A tyrosine in a loop just beyond a helix marks one side of the site on the entry exclusion protein of Zooshikella ganghwensis. The helix beside it offers an isoleucine and a phenylalanine, and a proline-containing loop borders the other side. The binder is a nanobody, numbered sequentially along its chain rather than by an antibody scheme. All structures and binding effects here come from computation, not experiment.

Target sequence: MSTVVLSGCGNEIPDKNDVKPISWYVEHPEIRKEMIKKCRDNPGEKNPNCTNAIFADYEDYKGPDTEK

Starting nanobody: EVQLVESGGGLVQAGGSLRLSCAASGSISSIEIMGWYRQAPGKQRVVVASISSSGAAIYSNSVKGRFTISRDNAKNTVYLQMNSLKPEDTAVYYCWLWDDDDSFYWGQGTQVTVSS

Folding the sequences together gives this model.
Amino acid sequence: MSTVVLSGCGNEIPDKNDVKPISWYVEHPEIRKEMIKKCRDNPGEKNPNCTNAIFADYEDYKGPDTEK
Amino acid sequence: EVQLVESGGGLVQAGGSLRLSCAASGSISSIEIMGWYRQAPGKQRVVVASISSSGAAIYSNSVKGRFTISRDNAKNTVYLQMNSLKPEDTAVYYCWLWDDDDSFYWGQGTQVTVSS
């Protein structure tokens, strides 16, 4: 997938220190897909957004915004 | 470093079954969640199933009732029992894990091919 680099700062892809809830990723599918790709490409990086984006990818997800 | 090794993929007839395994090794913190994604030819990677350390499982609608995810916490291994396989289940299946230090790891994938 070609990423549009025009943004330079991404199309608001959350930083690892800017954790978005699962519900946010449900509402932002294009950013969600980019986050999942970032997580795949950076194994071992400490980033709670990764699981939140993955859980949002389920069609019928209705769990809490943050799993613990 | 954590390494994930998938196995159990292969060629199977429609209606058949396969069991995938994925073992985590290396400097492992406590594993919170393990799961599976798949990528079909020419398509984006999509979720399949995930399971928490307590055994709570989530499935995508396309596999619900046919696939069962399980894990063996003592072996840091996740399994995916795939029954009633359909040609549309053909994909590379990737395991992943999430540890208690918020680190994410992704496997190299195993090919599953379902012929009609």
């Amino acid at each position: 997938m070609s990423t549009v680099v025009l943004s330079g700062c991404g199309n608001e892809i959350p930083d690892k220190n800017d954790v978005k809830p699962i519900s946010w990723y449900v509402e932002h599918p294009e950013i969600r897909k980019e986050m999942i790709k970032k997580c795949r490409d950076n194994p071992g990086e400490k980033n709670p957004n990764c699981t939140n984006a993955i859980f949002a990818d389920y069609e019928d997800y209705k769990g809490p915004d943050t799993e613990k | 470093e954590v390494q994930l090794v998938e196995s159990g993929g292969g060629l199977v007839q429609a209606g058949g079954s396969l069991r995938l395994s994925c073992a985590a090794s290396g400097s492992i913190s406590s594993i919170e969640i393990m799961g599976w994604y798949r990528q079909a030819p020419g398509k984006q990677r999509v979720v399949v199933a995930s399971i928490s350390s307590s055994g709570a499982a989530i499935y995508s609608n396309s596999v619900k009732g046919r696939f069962t995810i399980s894990r063996d916490n003592a072996k840091n291994t996740v399994y995916l029992q795939m029954n009633s396989l359909k040609p549309e289940d053909t994909a590379v299946y990737y395991c992943w894990l999430w540890d208690d230090d918020d680190s994410f790891y992704w496997g190299q994938g195993t090919q599953v091919t379902v012929s009609s």

At the outset, the nanobody's CDR3 runs along the target loop from Pro43 to Pro48, while its CDR2 and framework meet the helix and the target's Tyr58. Each variant is built on the baseline, the best design so far, and compared with it.

The first substitution is W98M, in CDR3, where the tryptophan lies against the target's Asn47, Pro48 and Thr51. Predicted binding improves greatly, and this becomes the baseline. The methionine keeps only the Thr51 contact, so perhaps a slim, flexible chain fits where the rigid indole is crowded.

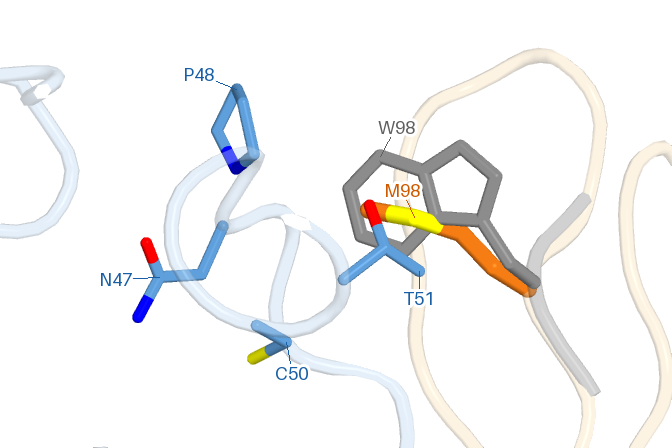
W98M beside target Asn47, Pro48, Cys50 and Thr51, with the old side chain gray, the new one orange and the target's residues blue. Here and below, any dashes link polar atoms that lie close in one sampled model; the text follows the consensus of the predictions, so the two can differ.

F104Y adds a hydroxyl to a CDR3 ring that packs against the target's Cys39, Cys50 and Ile54, while its backbone hydrogen-bonds to Gly44. By the model's reckoning, this variant is a far weaker binder. It has no reliable pose, probably because this nonpolar patch offers the hydroxyl neither room nor a partner.

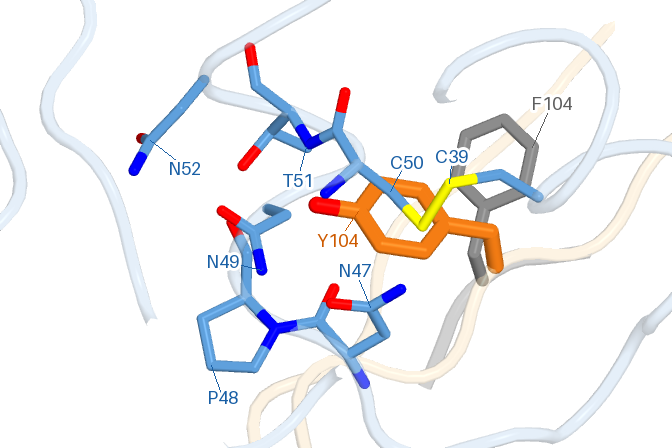
F104Y laid onto the baseline pose, near target Cys39, Pro48, Cys50 and Thr51.

S50M and D102N come together. Ser50 in CDR2 hydrogen-bonds to the target's Tyr58, and Asp102 in CDR3 pairs its backbone with the target's Asn47 and touches Pro48. The variant is expected to bind much less tightly. No convincing pose emerges; methionine cannot replace the serine hydroxyl, but the lost charge may also matter.

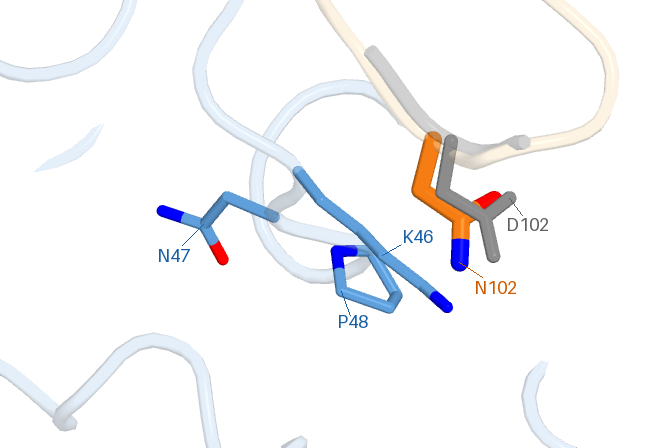
D102N laid onto the baseline pose, beside target Lys46, Asn47 and Pro48.

D101E with Y105K alters two CDR3 residues, an aspartate salt-bridged to the target's Lys46 and a tyrosine resting on its Pro43 and Gly44. The pair renders the modelled binder far less sticky. Glutamate keeps the bridge, but lysine misses Pro43, and the framework's Tyr37 loses its hydrogen bond to target Asp57. The missing ring is the likelier cause.

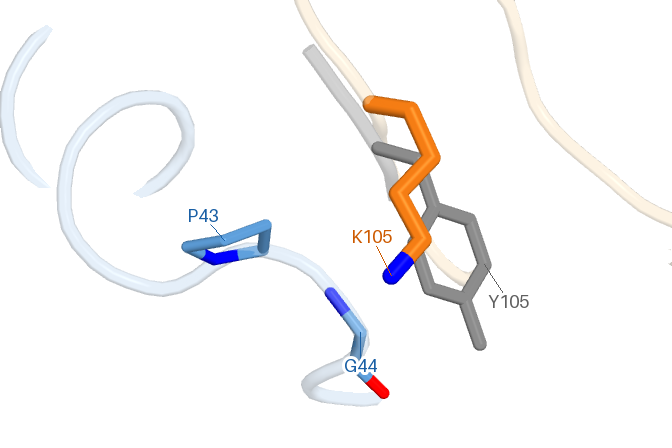
Y105K beside target Pro43 and Gly44.

S50N with Y105L replaces the serine bonded to target Tyr58 and the ring covering target Pro43 and Gly44. The computed verdict is severe impairment. With no dependable pose and both sides of the interface altered, neither substitution can be singled out.

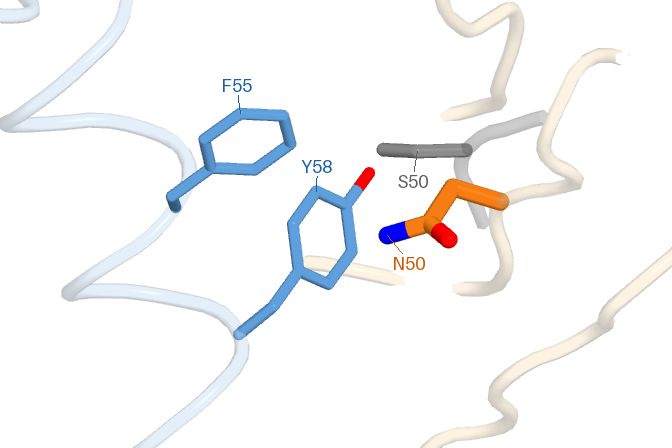
S50N near target Phe55 and Tyr58.

Y105N changes that same ring over the target's Pro43 and Gly44, this time alone. The prediction is weakened binding. Asparagine only grazes those residues, and the binder's Tyr37 again loses target Asp57, although its Lys64 gains a salt bridge to target Asp60. Proline and glycine present a flat surface, which an aromatic face probably covers best.

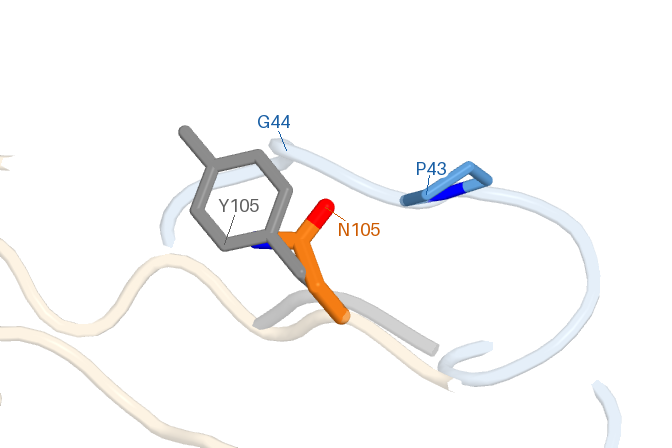
Y105N beside target Pro43 and Gly44.

D102N with F104V neutralizes the aspartate beside target Asn47 and Pro48 and shrinks the ring on target Cys39, Cys50 and Ile54. The model rates this a much weaker binder. It finds no trustworthy pose; valine may leave the patch underfilled, though the asparagine could contribute.

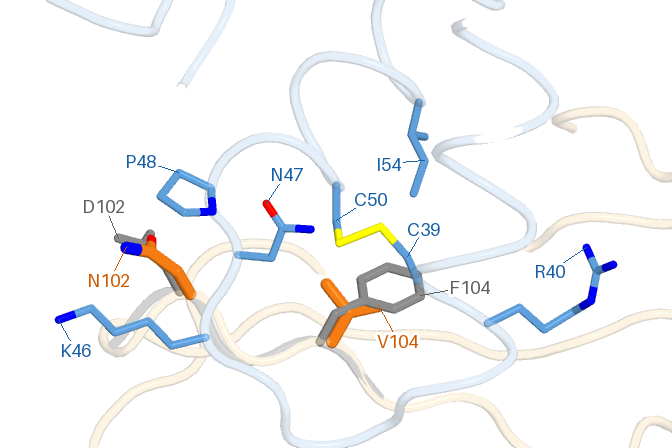
F104V and D102N laid onto the baseline pose, near target Cys39, Asn47, Pro48, Cys50 and Ile54.

I58Q and S103G replace a CDR2 isoleucine touching the target's Phe55 and Tyr58 and a CDR3 serine hydrogen-bonded to its Gly44 backbone. After these substitutions, the nanobody is predicted to bind far less tightly. Its placement is uncertain, and either lost packing or a glycine-loosened loop could be responsible.

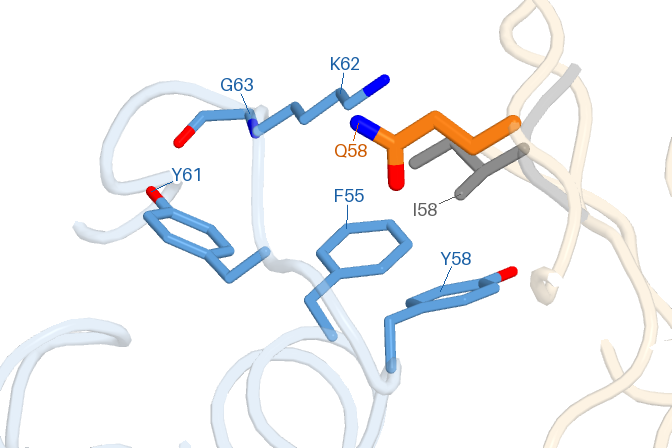
I58Q near target Phe55, Tyr58 and Tyr61.

D101T with Y105L exchanges the salt-bridge partner of target Lys46 and the tyrosine on target Pro43 and Gly44. In the model, the binder becomes much less sticky. Threonine touches Lys46 without a bridge, and leucine reaches only Pro43, consistent with a need for the broader ring.

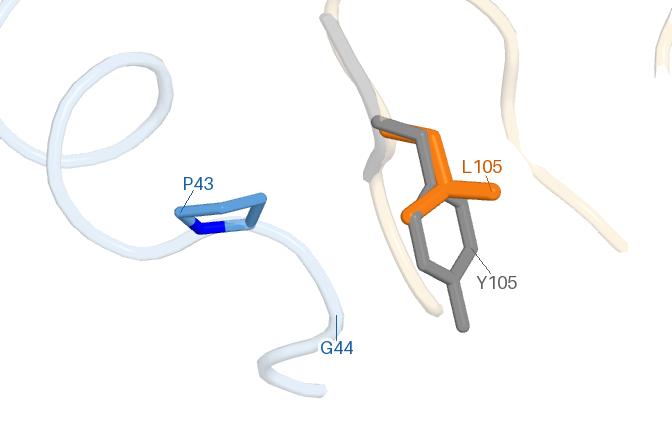
Y105L beside target Pro43 and Gly44.

D102G with Y105D changes the residue paired with target Asn47 and the tyrosine over target Pro43 and Gly44. The predicted verdict is heavy impairment. No pose is well supported, plausibly because CDR3 gains flexibility while losing an aromatic contact.

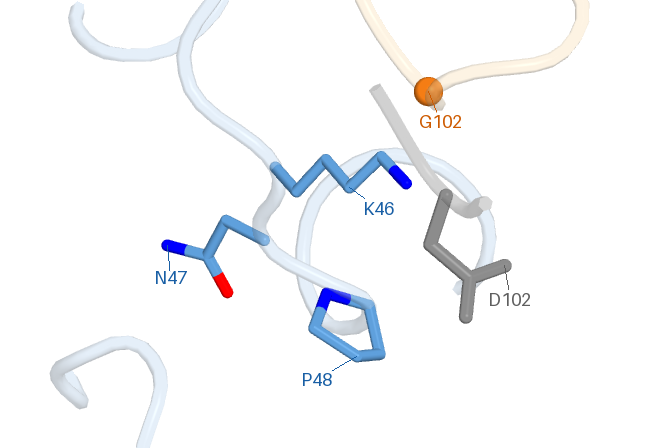
D102G beside target Lys46, Asn47 and Pro48.

S103A removes only the hydroxyl that bonds to the backbone of target Gly44. Computed binding is about unchanged, so the baseline stays. Alanine still sits against Gly44, suggesting that the hydrogen bond adds little.

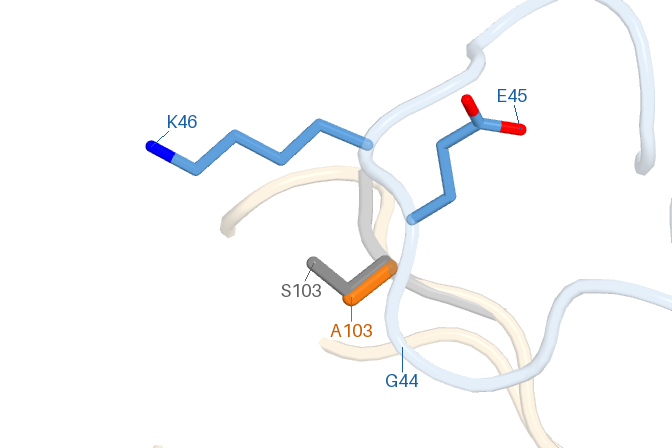
S103A beside target Gly44, Glu45 and Lys46.

I33N, I58L and M98K alter all three CDRs. Ile33 touches the target's Thr51 and Phe55, Ile58 its Phe55 and Tyr58, and Met98 its Thr51. By the model's account, this is a far weaker binder. There is no credible pose, perhaps because polar groups replace two hydrophobic contacts with the helix.

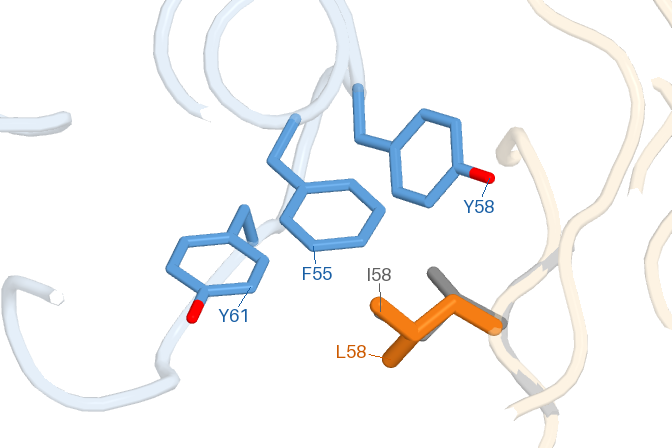
I58L near target Phe55, Tyr58 and Tyr61.

M98K, S103A and F104G change the CDR3 contacts with target Thr51, Gly44 and the patch of Cys39, Cys50 and Ile54, respectively. Binding is expected to be much less tight. The model cannot settle on a pose, and since the alanine is tolerated alone, suspicion falls on the missing ring and the added charge.

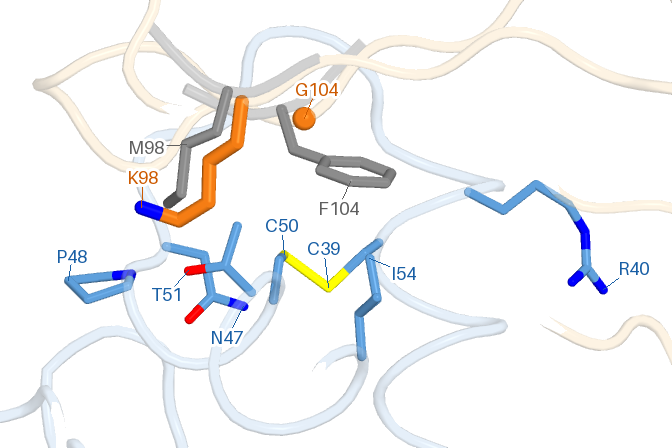
F104G and M98K laid onto the baseline pose, near target Cys39, Pro48, Cys50, Thr51 and Ile54.

I33F, D101T and S103A replace the CDR1 isoleucine on target Thr51 and Phe55, the aspartate bridged to target Lys46 and the serine bonded to target Gly44. Together they make the modelled binder stickier, and all three enter the baseline. The new residues touch the same partners, without the bridge or the hydroxyl bond. The binder's Phe104 gains a backbone hydrogen bond to target Glu45, and its Lys64 a salt bridge to target Asp60. Aromatic packing on Phe55 may help, but I33F is not tested alone.

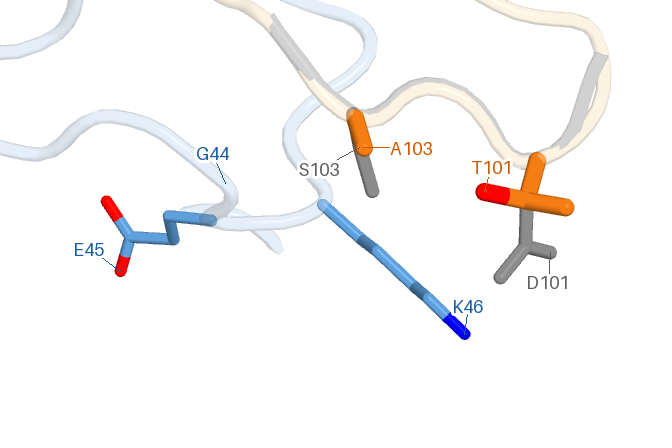
S103A and D101T beside target Gly44, Glu45 and Lys46.

F33G with Y59G strips away the ring on target Thr51 and Phe55 and a CDR2 tyrosine that just brushes target Tyr58. The computed verdict is a large impairment. Neither glycine holds a steady contact, and the binder's Ile58 loses touch with target Tyr61. Lost helix packing and a floppier CDR2 are both plausible causes.

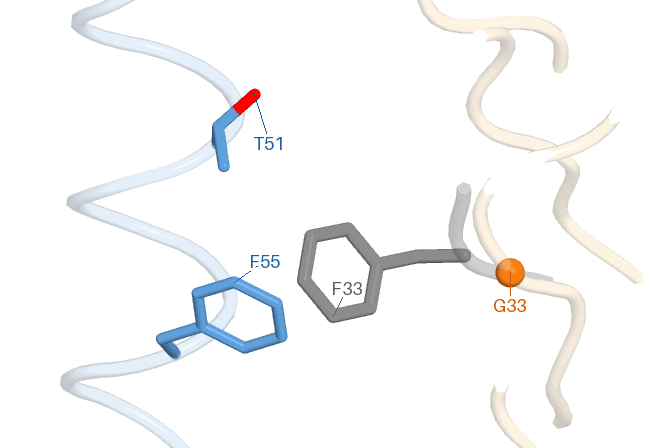
F33G near target Thr51 and Phe55.

Y59I, M98V and T101K change the light contact with target Tyr58, the methionine on target Thr51 and the threonine on target Lys46. Predicted binding weakens. All three newcomers scarcely reach those partners, and amid other rearrangements the binder's Phe104 loses its bond to target Glu45. Valine may be too short, and lysine may be repelled by Lys46.

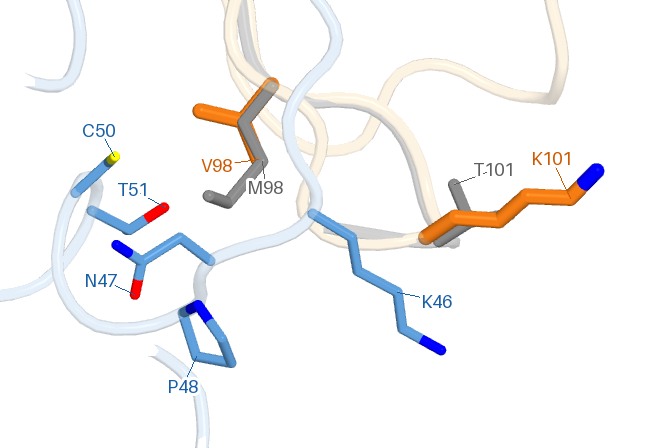
M98V and T101K near target Lys46, Pro48 and Thr51.

W96V with F104M replaces two CDR3 aromatics, one on target Thr51 and Ile54, the other on target Cys39, Cys50 and Ile54. The model reckons this a weaker binder. Valine retains only Ile54, methionine loses Cys50 and the Glu45 backbone bond, and the pose shifts, breaking the hydrogen bonds from the binder's Ser50 to target Tyr58. The two rings probably help seat the whole nanobody.

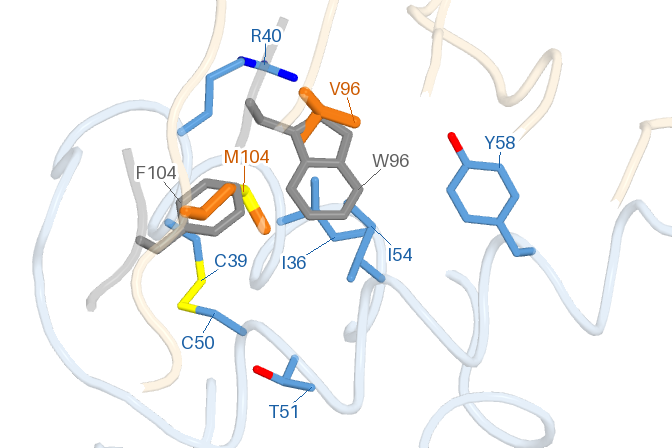
F104M and W96V near target Cys39, Cys50, Thr51 and Ile54.

E32K with I58K replaces a CDR1 glutamate salt-bridged to target Lys68 and the isoleucine now touching target Tyr58 and Tyr61. The variant is predicted to bind more tightly, and both substitutions are carried forward. Lys32 makes no lasting contact and Lys58 keeps only Tyr58, so the contacts do not explain the gain. Positive charge may suit the acidic stretch around target Asp57, Glu59 and Asp60.

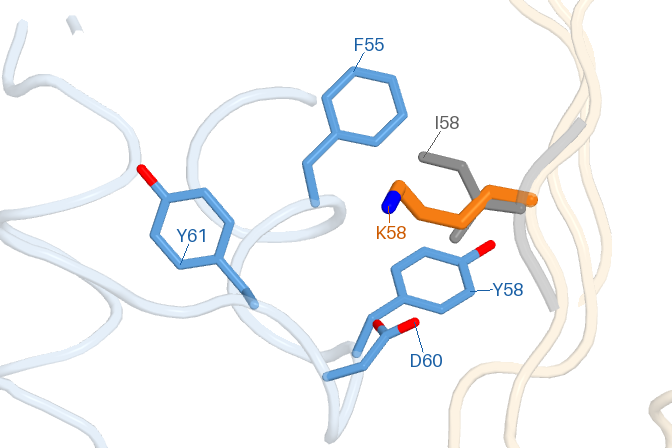
I58K near target Phe55, Tyr58, Asp60 and Tyr61.

T101V, A103V and Y105D change the CDR3 residues lying on target Lys46, Gly44 and the Pro43–Gly44 surface, respectively. They leave the binder far less sticky in the prediction. Val101 hardly meets Lys46, Val103 touches both Gly44 and Lys46, and Asp105 trades ring packing for a hydrogen bond to the Gly44 backbone. That trade is a likely cost, as every variant lacking Tyr105 fares worse.

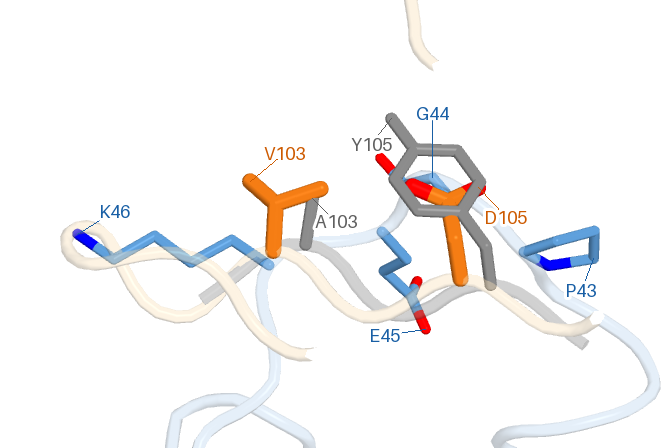
A103V and Y105D beside target Pro43, Gly44, Glu45 and Lys46.

The best design overall carries E32K, I33F, I58K, W98M, D101T and S103A. Its interface is modelled with confidence, and its predicted binding is far better than that of the starting nanobody.

Final sequence: EVQLVESGGGLVQAGGSLRLSCAASGSISSIKFMGWYRQAPGKQRVVVASISSSGAAKYSNSVKGRFTISRDNAKNTVYLQMNSLKPEDTAVYYCWLMDDTDAFYWGQGTQVTVSS

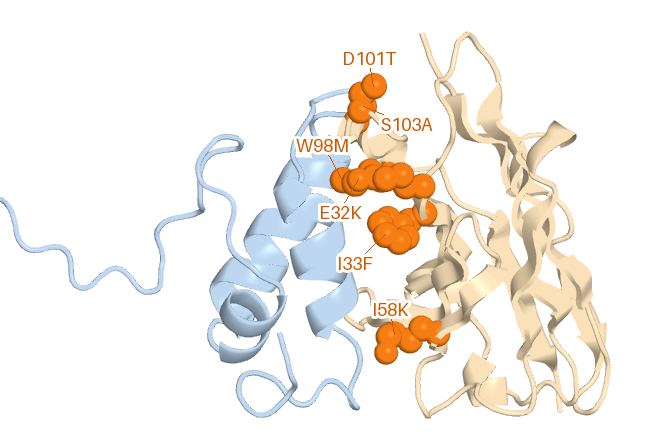
The final complex, with the target pale blue, the binder pale orange and the side chains that differ from the start as orange spheres.

The predictions favor a binder that covers this target's nonpolar surfaces and pairs backbone to backbone with its Gly44, Glu45 and Asn47. The clearest preferences, each tested by a single substitution, are phenylalanine at binder position 104 against target Cys39, Cys50 and Ile54, tyrosine at 105 over target Pro43 and Gly44, and methionine rather than tryptophan at 98 beside target Thr51. Combined substitutions also point to keeping Phe33 and Trp96 against the helix, Ser50 bonded to target Tyr58, and Asp102 beside target Pro48.

Small neutral residues suffice at binder positions 101 and 103, and lysines at 32 and 58 are favored as a pair. The changes to avoid are a hydroxyl on the ring at 104, a nonaromatic residue at 105 and, less certainly, lysine at 98 or glycine in the contacting loops.